# Substitutions in a nanobody modelled against a DUF503 protein

The target is a DUF503 domain-containing protein from Tissierellia.

Target sequence: MRVIAVNIIFRLYEVFSLKEKRSIKRKVIERIKNKFNISIAETGSMDSLTTLEISFSAVSNDYKHLDEIYQNVINFIESNFMLEIVDVQKEFL

Starting nanobody (VHH), numbered sequentially along the chain: QLQLVESGGGLVQAGGSMRLSCAASRNIVDLIVGWHRQAPGKQRELVAKIRGDRADYADSVKGRFTISRDNTKNTVYLQMNSLKVEDTAVYYCAAARKVYDLLYWGQGTQVTVSS

Co-folded model of the target and the binder:
């Protein structure tokens, strides 16, 4: 059994309330979750209006398959949202 | 339907400058318009975006690239200065109403920076 864990940090612009941030977070997570068989949630920077921190994980018996899932999720984000990724950290478990 | 057409790409020497244009088929006043790039073997990445008077840049291009727009021509520009070999990529124009909306994409224009 192999697991990937990925942490993604986005920079937010012109977000003026946590209510507005929660709307962005909810829609982003929903669209990713609907496309990929992964576990995904906001995992930090909860009180920040300038940062959105999302993590996801997946399980497989093949590290190459996990890396493909990782690459496909990042490509989906960059192809489907006008959001700036400022940091990505991944770890195989 | 919104159509986006990029132009202005080509070959340039390192340290040089280039200006890309993105012509839209309709009014862009209410849109976020951005430039993404994809280098060979790399993920596509957001480089710059503009809405109204506000421009935002990725850290890798800050101070070298300038995004601007002309609403009378429905056109967005990316002025690229102090170009580096690592700026070599296909550059794509994209637009949406909100950051979480699906993007309208152009077809892309190749930028090649030679040393």
């Amino acid at each position: 059994m192999r697991v990937i864990a990925v942490n993604i940090i986005f920079r937010l612009y012109e977000v003026f309330s946590l209510k507005e941030k929660r709307s962005i977070k909810r829609k982003v997570i929903e669209r990713i979750k609907n496309k990929f068989n992964i576990s995904i949630a906001e995992t930090g920077s909860m009180d920040s209006l300038t940062t959105l921190e999302i993590s996801f994980s997946a399980v497989s018996n093949d590290y190459k398959h996990l890396d493909e899932i990782y690459q496909n999720v990042i490509n989906f984000i960059e192809s489907n949202f006008m959001l700036e990724i400022v940091d990505v950290q991944k770890e195989f478990l | 339907q919104l159509q986006l057409v990029e132009s202005g790409g080509g070959l340039v020497q390192a340290g040089g400058s280039m200006r890309l244009s993105c012509a839209a088929s309709r009014n862009i006043v209410d849109l976020i318009v951005g430039w993404h790039r994809q280098a060979p073997g790399k993920q596509r990445e957001l480089v710059a975006k503009i809405r109204g008077d506000r421009a935002d840049y990725a850290d890798s291009v800050k101070g070298r690239f300038t995004i601007s727009r002309d609403n009378t021509k429905n056109t967005v520009y990316l002025q690229m200065n102090s170009l580096k070999v690592e700026d070599t990529a296909v550059y794509y124009c994209a637009a949406a109403r909100k950051v979480y909306d699906l993007l309208y994409w152009g077809q892309g224009t190749q930028v090649t920076v030679s040393s």

All structures and binding outcomes described here are computed, and none is measured.

## The edge of CDR2

Mutant Y57N registers as flat in predicted affinity against the starting design, which remains the incumbent. Binder Y57, in CDR2, only grazes target R11, Y13 and E84, and the smaller asparagine still grazes the latter two. The aromatic ring appears to contribute little at this peripheral position.

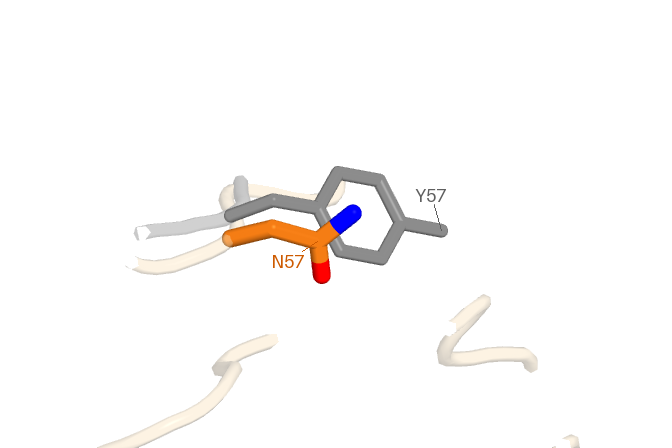
Y57N, with the old side chain in gray and the new one in orange; target residues, blue in the close-ups, are too distant to be drawn here. In every panel, a dashed line is a polar contact in that particular model; a bond that most other predictions lack is treated as absent in the text.

## The CDR3 loop

Introducing L102P into the binder raises its predicted affinity, and this mutant becomes the incumbent. The CDR3 leucine rests against target N80, whereas the proline lies against R31, in another target helix. Proline also restricts the backbone, so the gain may reflect a loop held in a suitable shape, the new contact, or both.

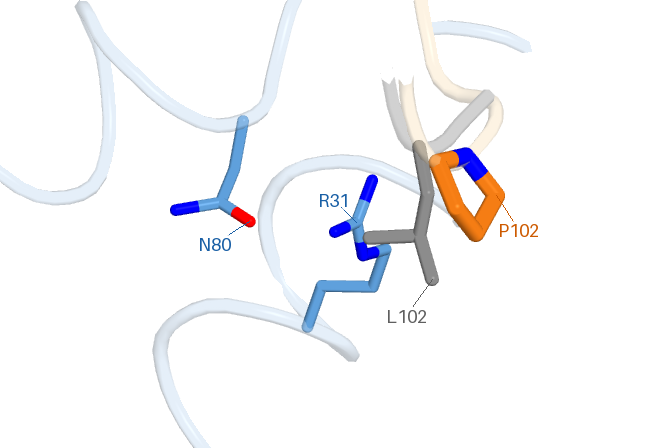
L102P, shown with target R31 and N80.

After L103F, the binder is expected to show a large loss in affinity relative to the incumbent. Binder L103 sits against target N80, F81 and M82, where a helix gives way to a loop. With phenylalanine, the complex cannot be modelled reliably. A plausible reading is that the rigid ring is too bulky for this site, although it is hydrophobic like the leucine.

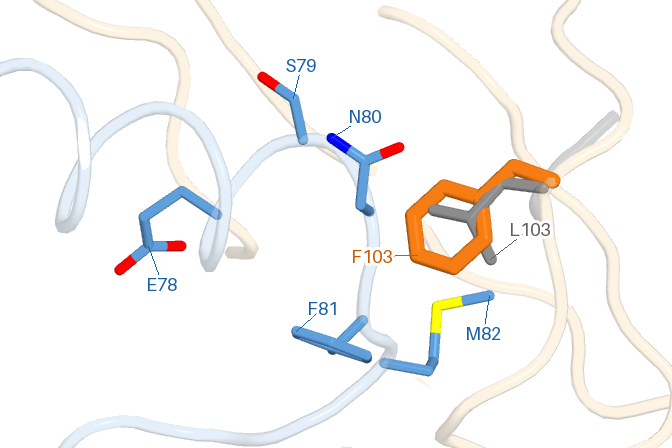
L103F beside the target stretch from E78 to M82.

Mutant V99M registers a drop in predicted affinity and is not kept. Binder V99 touches target I24, M82 and L83 and forms a backbone-to-backbone hydrogen bond with M82. Methionine preserves that bond and the L83 contact but gives up the packing against I24 and M82. The long, flexible side chain seems to fit this hydrophobic patch less well than the compact valine.

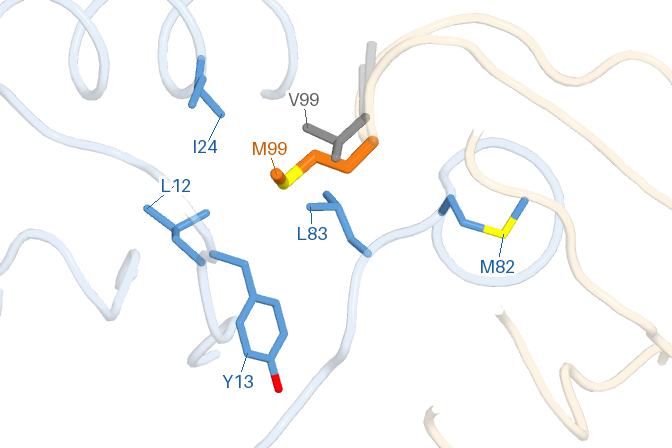
V99M among target L12, Y13, I24, M82 and L83.

Introducing V99S leaves predicted affinity about the same, and the incumbent keeps its valine. Serine loses target I24 but still contacts M82 and L83, and its backbone now hydrogen-bonds to the backbones of both. The binder also shifts on the target. Binder H36 and K49 gain hydrogen bonds to the backbone of target E78 and L83, respectively, and the backbone of binder R44 gains one to target S79. In exchange, binder Q43 loses a hydrogen bond to target Q71 and its contact with I74, and binder L46 leaves target M82. The new polar contacts may roughly offset these losses.

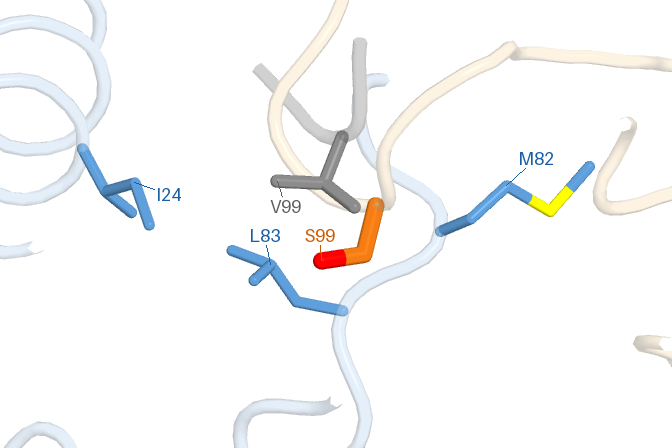
V99S, shown with target I24, M82 and L83.

After Y100K, the binder is predicted to lose affinity relative to the incumbent. Binder Y100 lies against target I24, K27 and F81, with its backbone hydrogen-bonded to R31. Lysine retains I24 and K27 and adds a hydrogen bond to target S23, but loses F81 and the bond to R31. Elsewhere, binder L46 gains target E84 and binder D59 no longer sits close to that like charge, while binder Q43 and K49 lose their packing against target N75 and M82, respectively. An aromatic ring probably suits this site better than a positive charge placed near target K27 and R31.

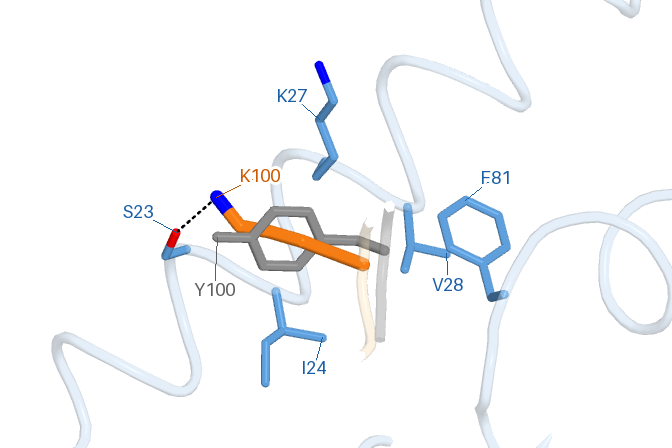
Y100K among target S23, I24, K27, V28 and F81.

## CDR2 and CDR1 facing the target loops

Mutant D56L is down in computed affinity, so the incumbent stands. Binder D56, in CDR2, contacts target Y13. Leucine keeps this contact and also reaches target E84, but binder L46 and K49 both stop packing against target M82. The loss may come from that loosening, or from placing a side chain with no polar group on a surface bordered by the target's E14 and E84.

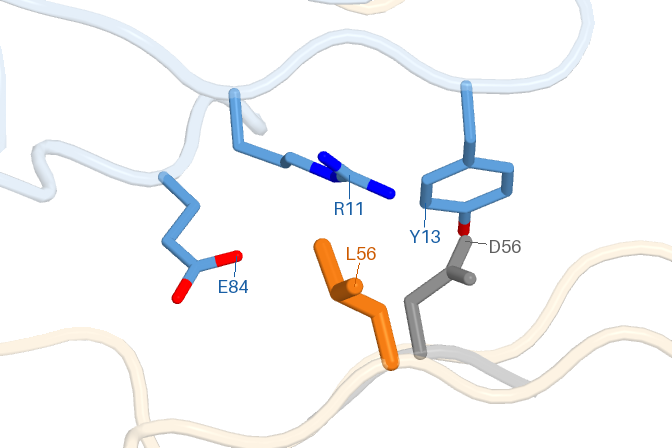
D56L, shown with target R11, Y13 and E84.

Introducing G34S into CDR1 lowers the modelled affinity. Binder G34 makes only marginal contact with target M82, and serine presses directly against it. At the same time, binder L46 and K49 lose their packing against M82 and binder V99 loses target I24, although L46 gains target E84. The glycine may leave room that the methionine needs, so that even a small side chain unsettles the surrounding contacts.

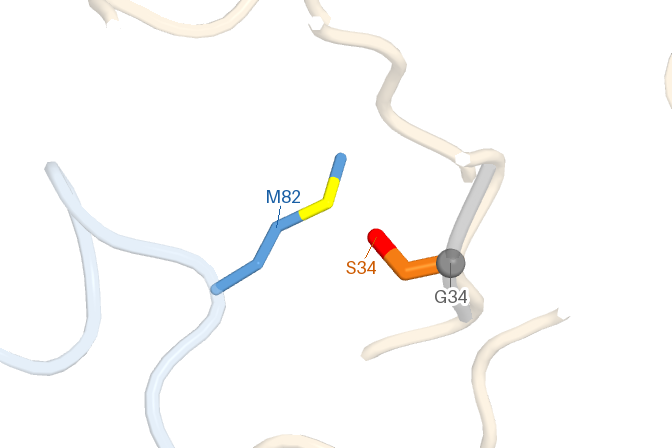
G34S next to target M82.

## CDR3 around target M82 and R31

After A94F, the binder is expected to fall far below the incumbent in affinity. Binder A94, at the base of CDR3, just brushes target M82, and the phenylalanine mutant yields no dependable bound structure. The large ring may crowd the methionine or disturb the nanobody's own packing, but there are no reliable contacts to distinguish these explanations.

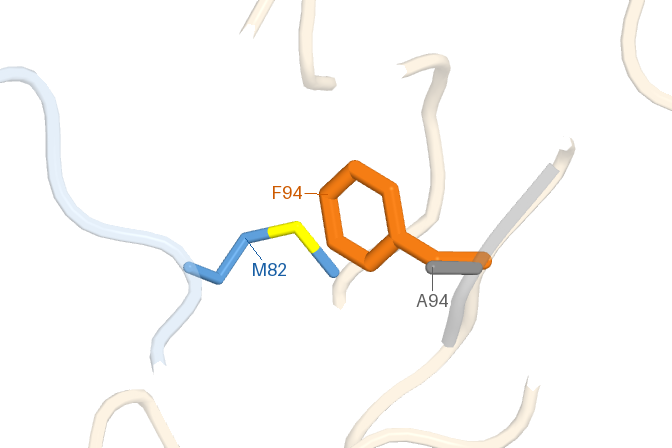
A94F laid onto the incumbent's pose, with target M82.

Mutant A96S is about level with the incumbent in predicted affinity and is not carried forward. Alanine and serine at this CDR3 position both make only glancing contact with target M82. Binder L46 picks up target E84, with no evident benefit. The hydroxyl is probably tolerated because it adds little volume at a lightly engaged position.

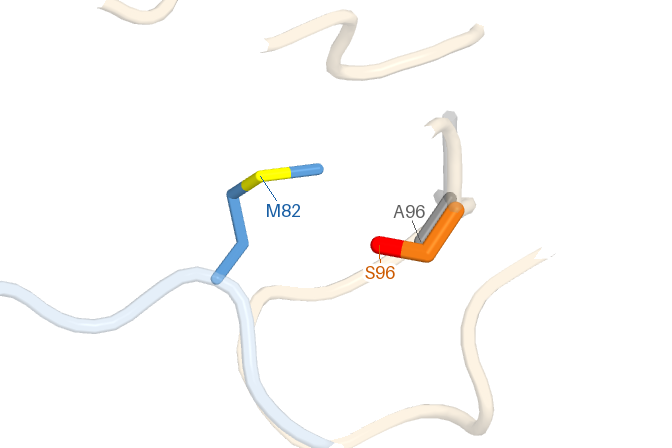
A96S next to target M82.

Introducing P102W sharply lowers the binder's predicted affinity. Binder P102 rests against target R31, whereas the tryptophan mutant cannot be placed on the target with confidence. The substitution removes a backbone constraint and adds a very large side chain, and either change could disrupt the way CDR3 meets the target helices.

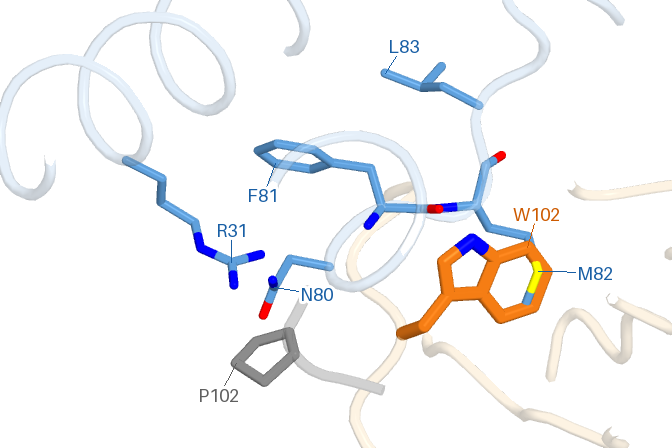
P102W laid onto the incumbent's pose, with target R31 and N80 through L83.

After D101P, the binder shows a large computed loss in affinity. Binder D101 scarcely reaches target R31 and N80, yet its replacement leaves no trustworthy model of the complex. Such slight contacts do not explain the result. Proline removes a backbone NH as well as the charge, and it may force a loop shape that displaces the binder's neighbouring V99 and Y100.

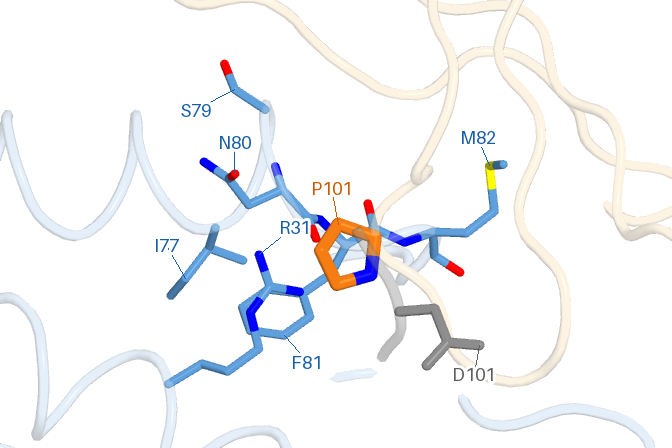
D101P laid onto the incumbent's pose, with target R31, I77 and S79 through M82.

Mutant Y100R registers a steep drop in predicted affinity. The binder's tyrosine covers target I24, K27 and F81, while arginine gives no reliable binding arrangement whose contacts could be compared. Together with Y100K, the result suggests that a flexible cation is a poor substitute for the ring on a hydrophobic surface flanked by basic target residues.

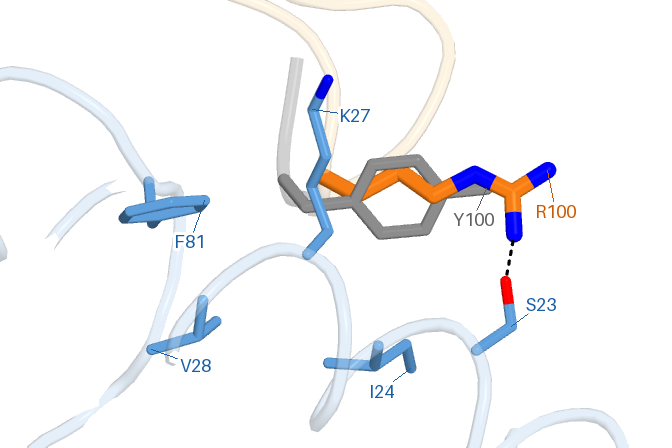
Y100R among target S23, I24, K27, V28 and F81.

Introducing L103P raises the predicted affinity, making L102P/L103P the incumbent. Binder L103 contacts target N80, F81 and M82, and proline keeps N80 and M82 while releasing F81. The packing around target M82 is redistributed, with binder A96 closing against it as binder L46 and K49 withdraw, and L46 meets target E84 instead. The consecutive prolines may stiffen CDR3 in a shape that fits the target. Set beside L103F, the result suggests that compactness and backbone shape matter more here than hydrophobic surface area.

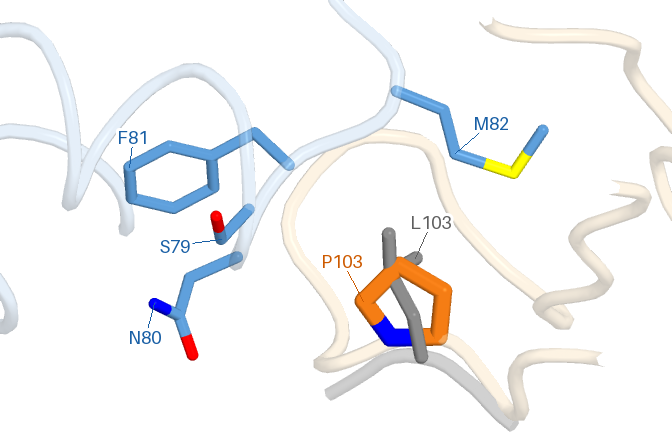
L103P, shown with target S79, N80, F81 and M82.

## CDR2 beside target Y13 and E14

After D56H, the binder is predicted to gain affinity over the incumbent, and the substitution is carried forward with both prolines. Binder D56 touches target Y13 but holds its negative charge close to target E14. Histidine keeps the Y13 contact and hydrogen-bonds to E14, while binder K49 gains a hydrogen bond to the backbone of target M82. Since leucine also removes the charge and fares worse, the benefit probably depends on giving E14 a polar partner, although the two substitutions are made in different backgrounds.

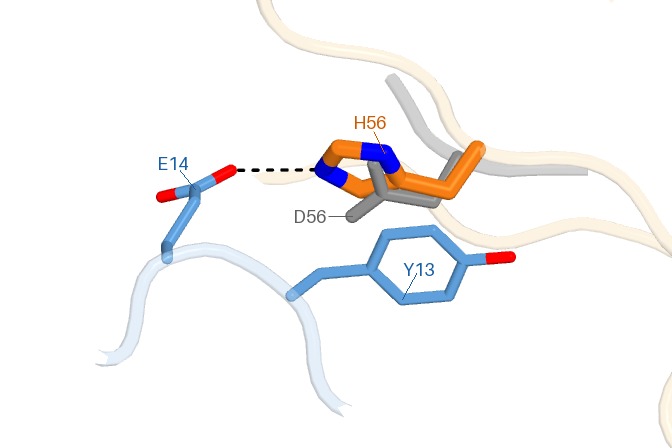
D56H beside target Y13 and E14.

## CDR3 against the target helices and loop

Mutant V99L is far down in modelled affinity relative to the incumbent. Like the binder's valine, leucine forms the backbone hydrogen bond with target M82 and contacts M82 and L83, but it loses I24. That loss alone does not account for the size of the effect, because serine also gives up I24 at little cost. Both leucine and methionine are larger than valine, which suggests that this position has little room for a longer side chain.

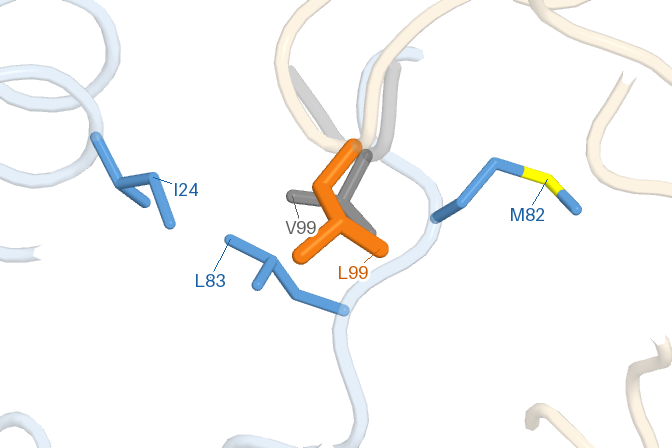
V99L, shown with target I24, M82 and L83.

Introducing P102L lowers the predicted affinity, so the proline stays. Restoring the starting leucine moves this binder residue's contact from target R31 back to N80. The preference for proline at position 102 therefore holds when the binder also carries P103 and H56, and the adjacent proline does not appear to substitute for it.

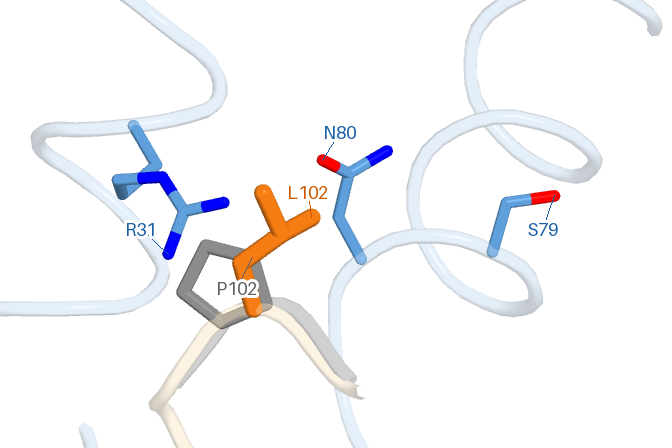
P102L, shown with target R31, S79 and N80.

## The interface as a whole

The best design of the series is D56H/L102P/L103P. It ranks far above the starting design in predicted affinity, and its interface is modelled with confidence.

Final sequence: QLQLVESGGGLVQAGGSMRLSCAASRNIVDLIVGWHRQAPGKQRELVAKIRGDRAHYADSVKGRFTISRDNTKNTVYLQMNSLKVEDTAVYYCAAARKVYDPPYWGQGTQVTVSS

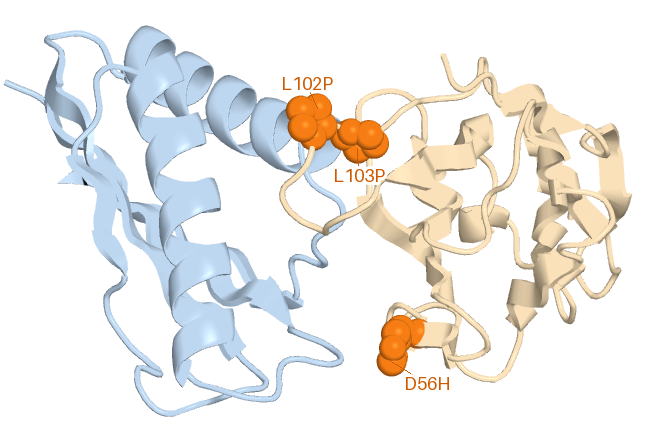
The whole final complex, with the target in pale blue, the binder in pale orange and the side chains of D56H/L102P/L103P as orange spheres.

The predictions favor a binder that surrounds target M82 with compact, mostly nonpolar side chains, supplied here by I32, A96, V99 and P103. Binder V99 also pairs with the M82 backbone and reaches target I24 and L83, although serine performs comparably in a shifted pose. Tyrosine is preferred at binder position 100, against target I24, K27 and F81. Proline is preferred at 102, against target R31, and at 103, against N80 and M82.

Around this core, the favored design relies largely on polar side chains. In CDR2, H56 lies against target Y13 and hydrogen-bonds to E14, R54 forms a salt bridge with that glutamate, and K49 bonds to the target backbone at M82. In the binder's framework, Q43 and W105 hydrogen-bond to target Q71 and S79, D59 pairs with target R11, and L46 rests against target E84. Of these binder positions only 56 is varied, so the roles of the others are inferred from the modelled structure. Binder positions 57 and 96 tolerate asparagine and serine, respectively.

The predictions disfavor added bulk near target M82, as with serine at binder position 34, phenylalanine at 94 or 103, and leucine or methionine at 99. They also disfavor lysine or arginine at 100, leucine or tryptophan at 102, and leucine at 56. The benefit of proline depends on its exact place in CDR3: it improves predicted binding at 102 and 103 but is strongly disfavored at 101.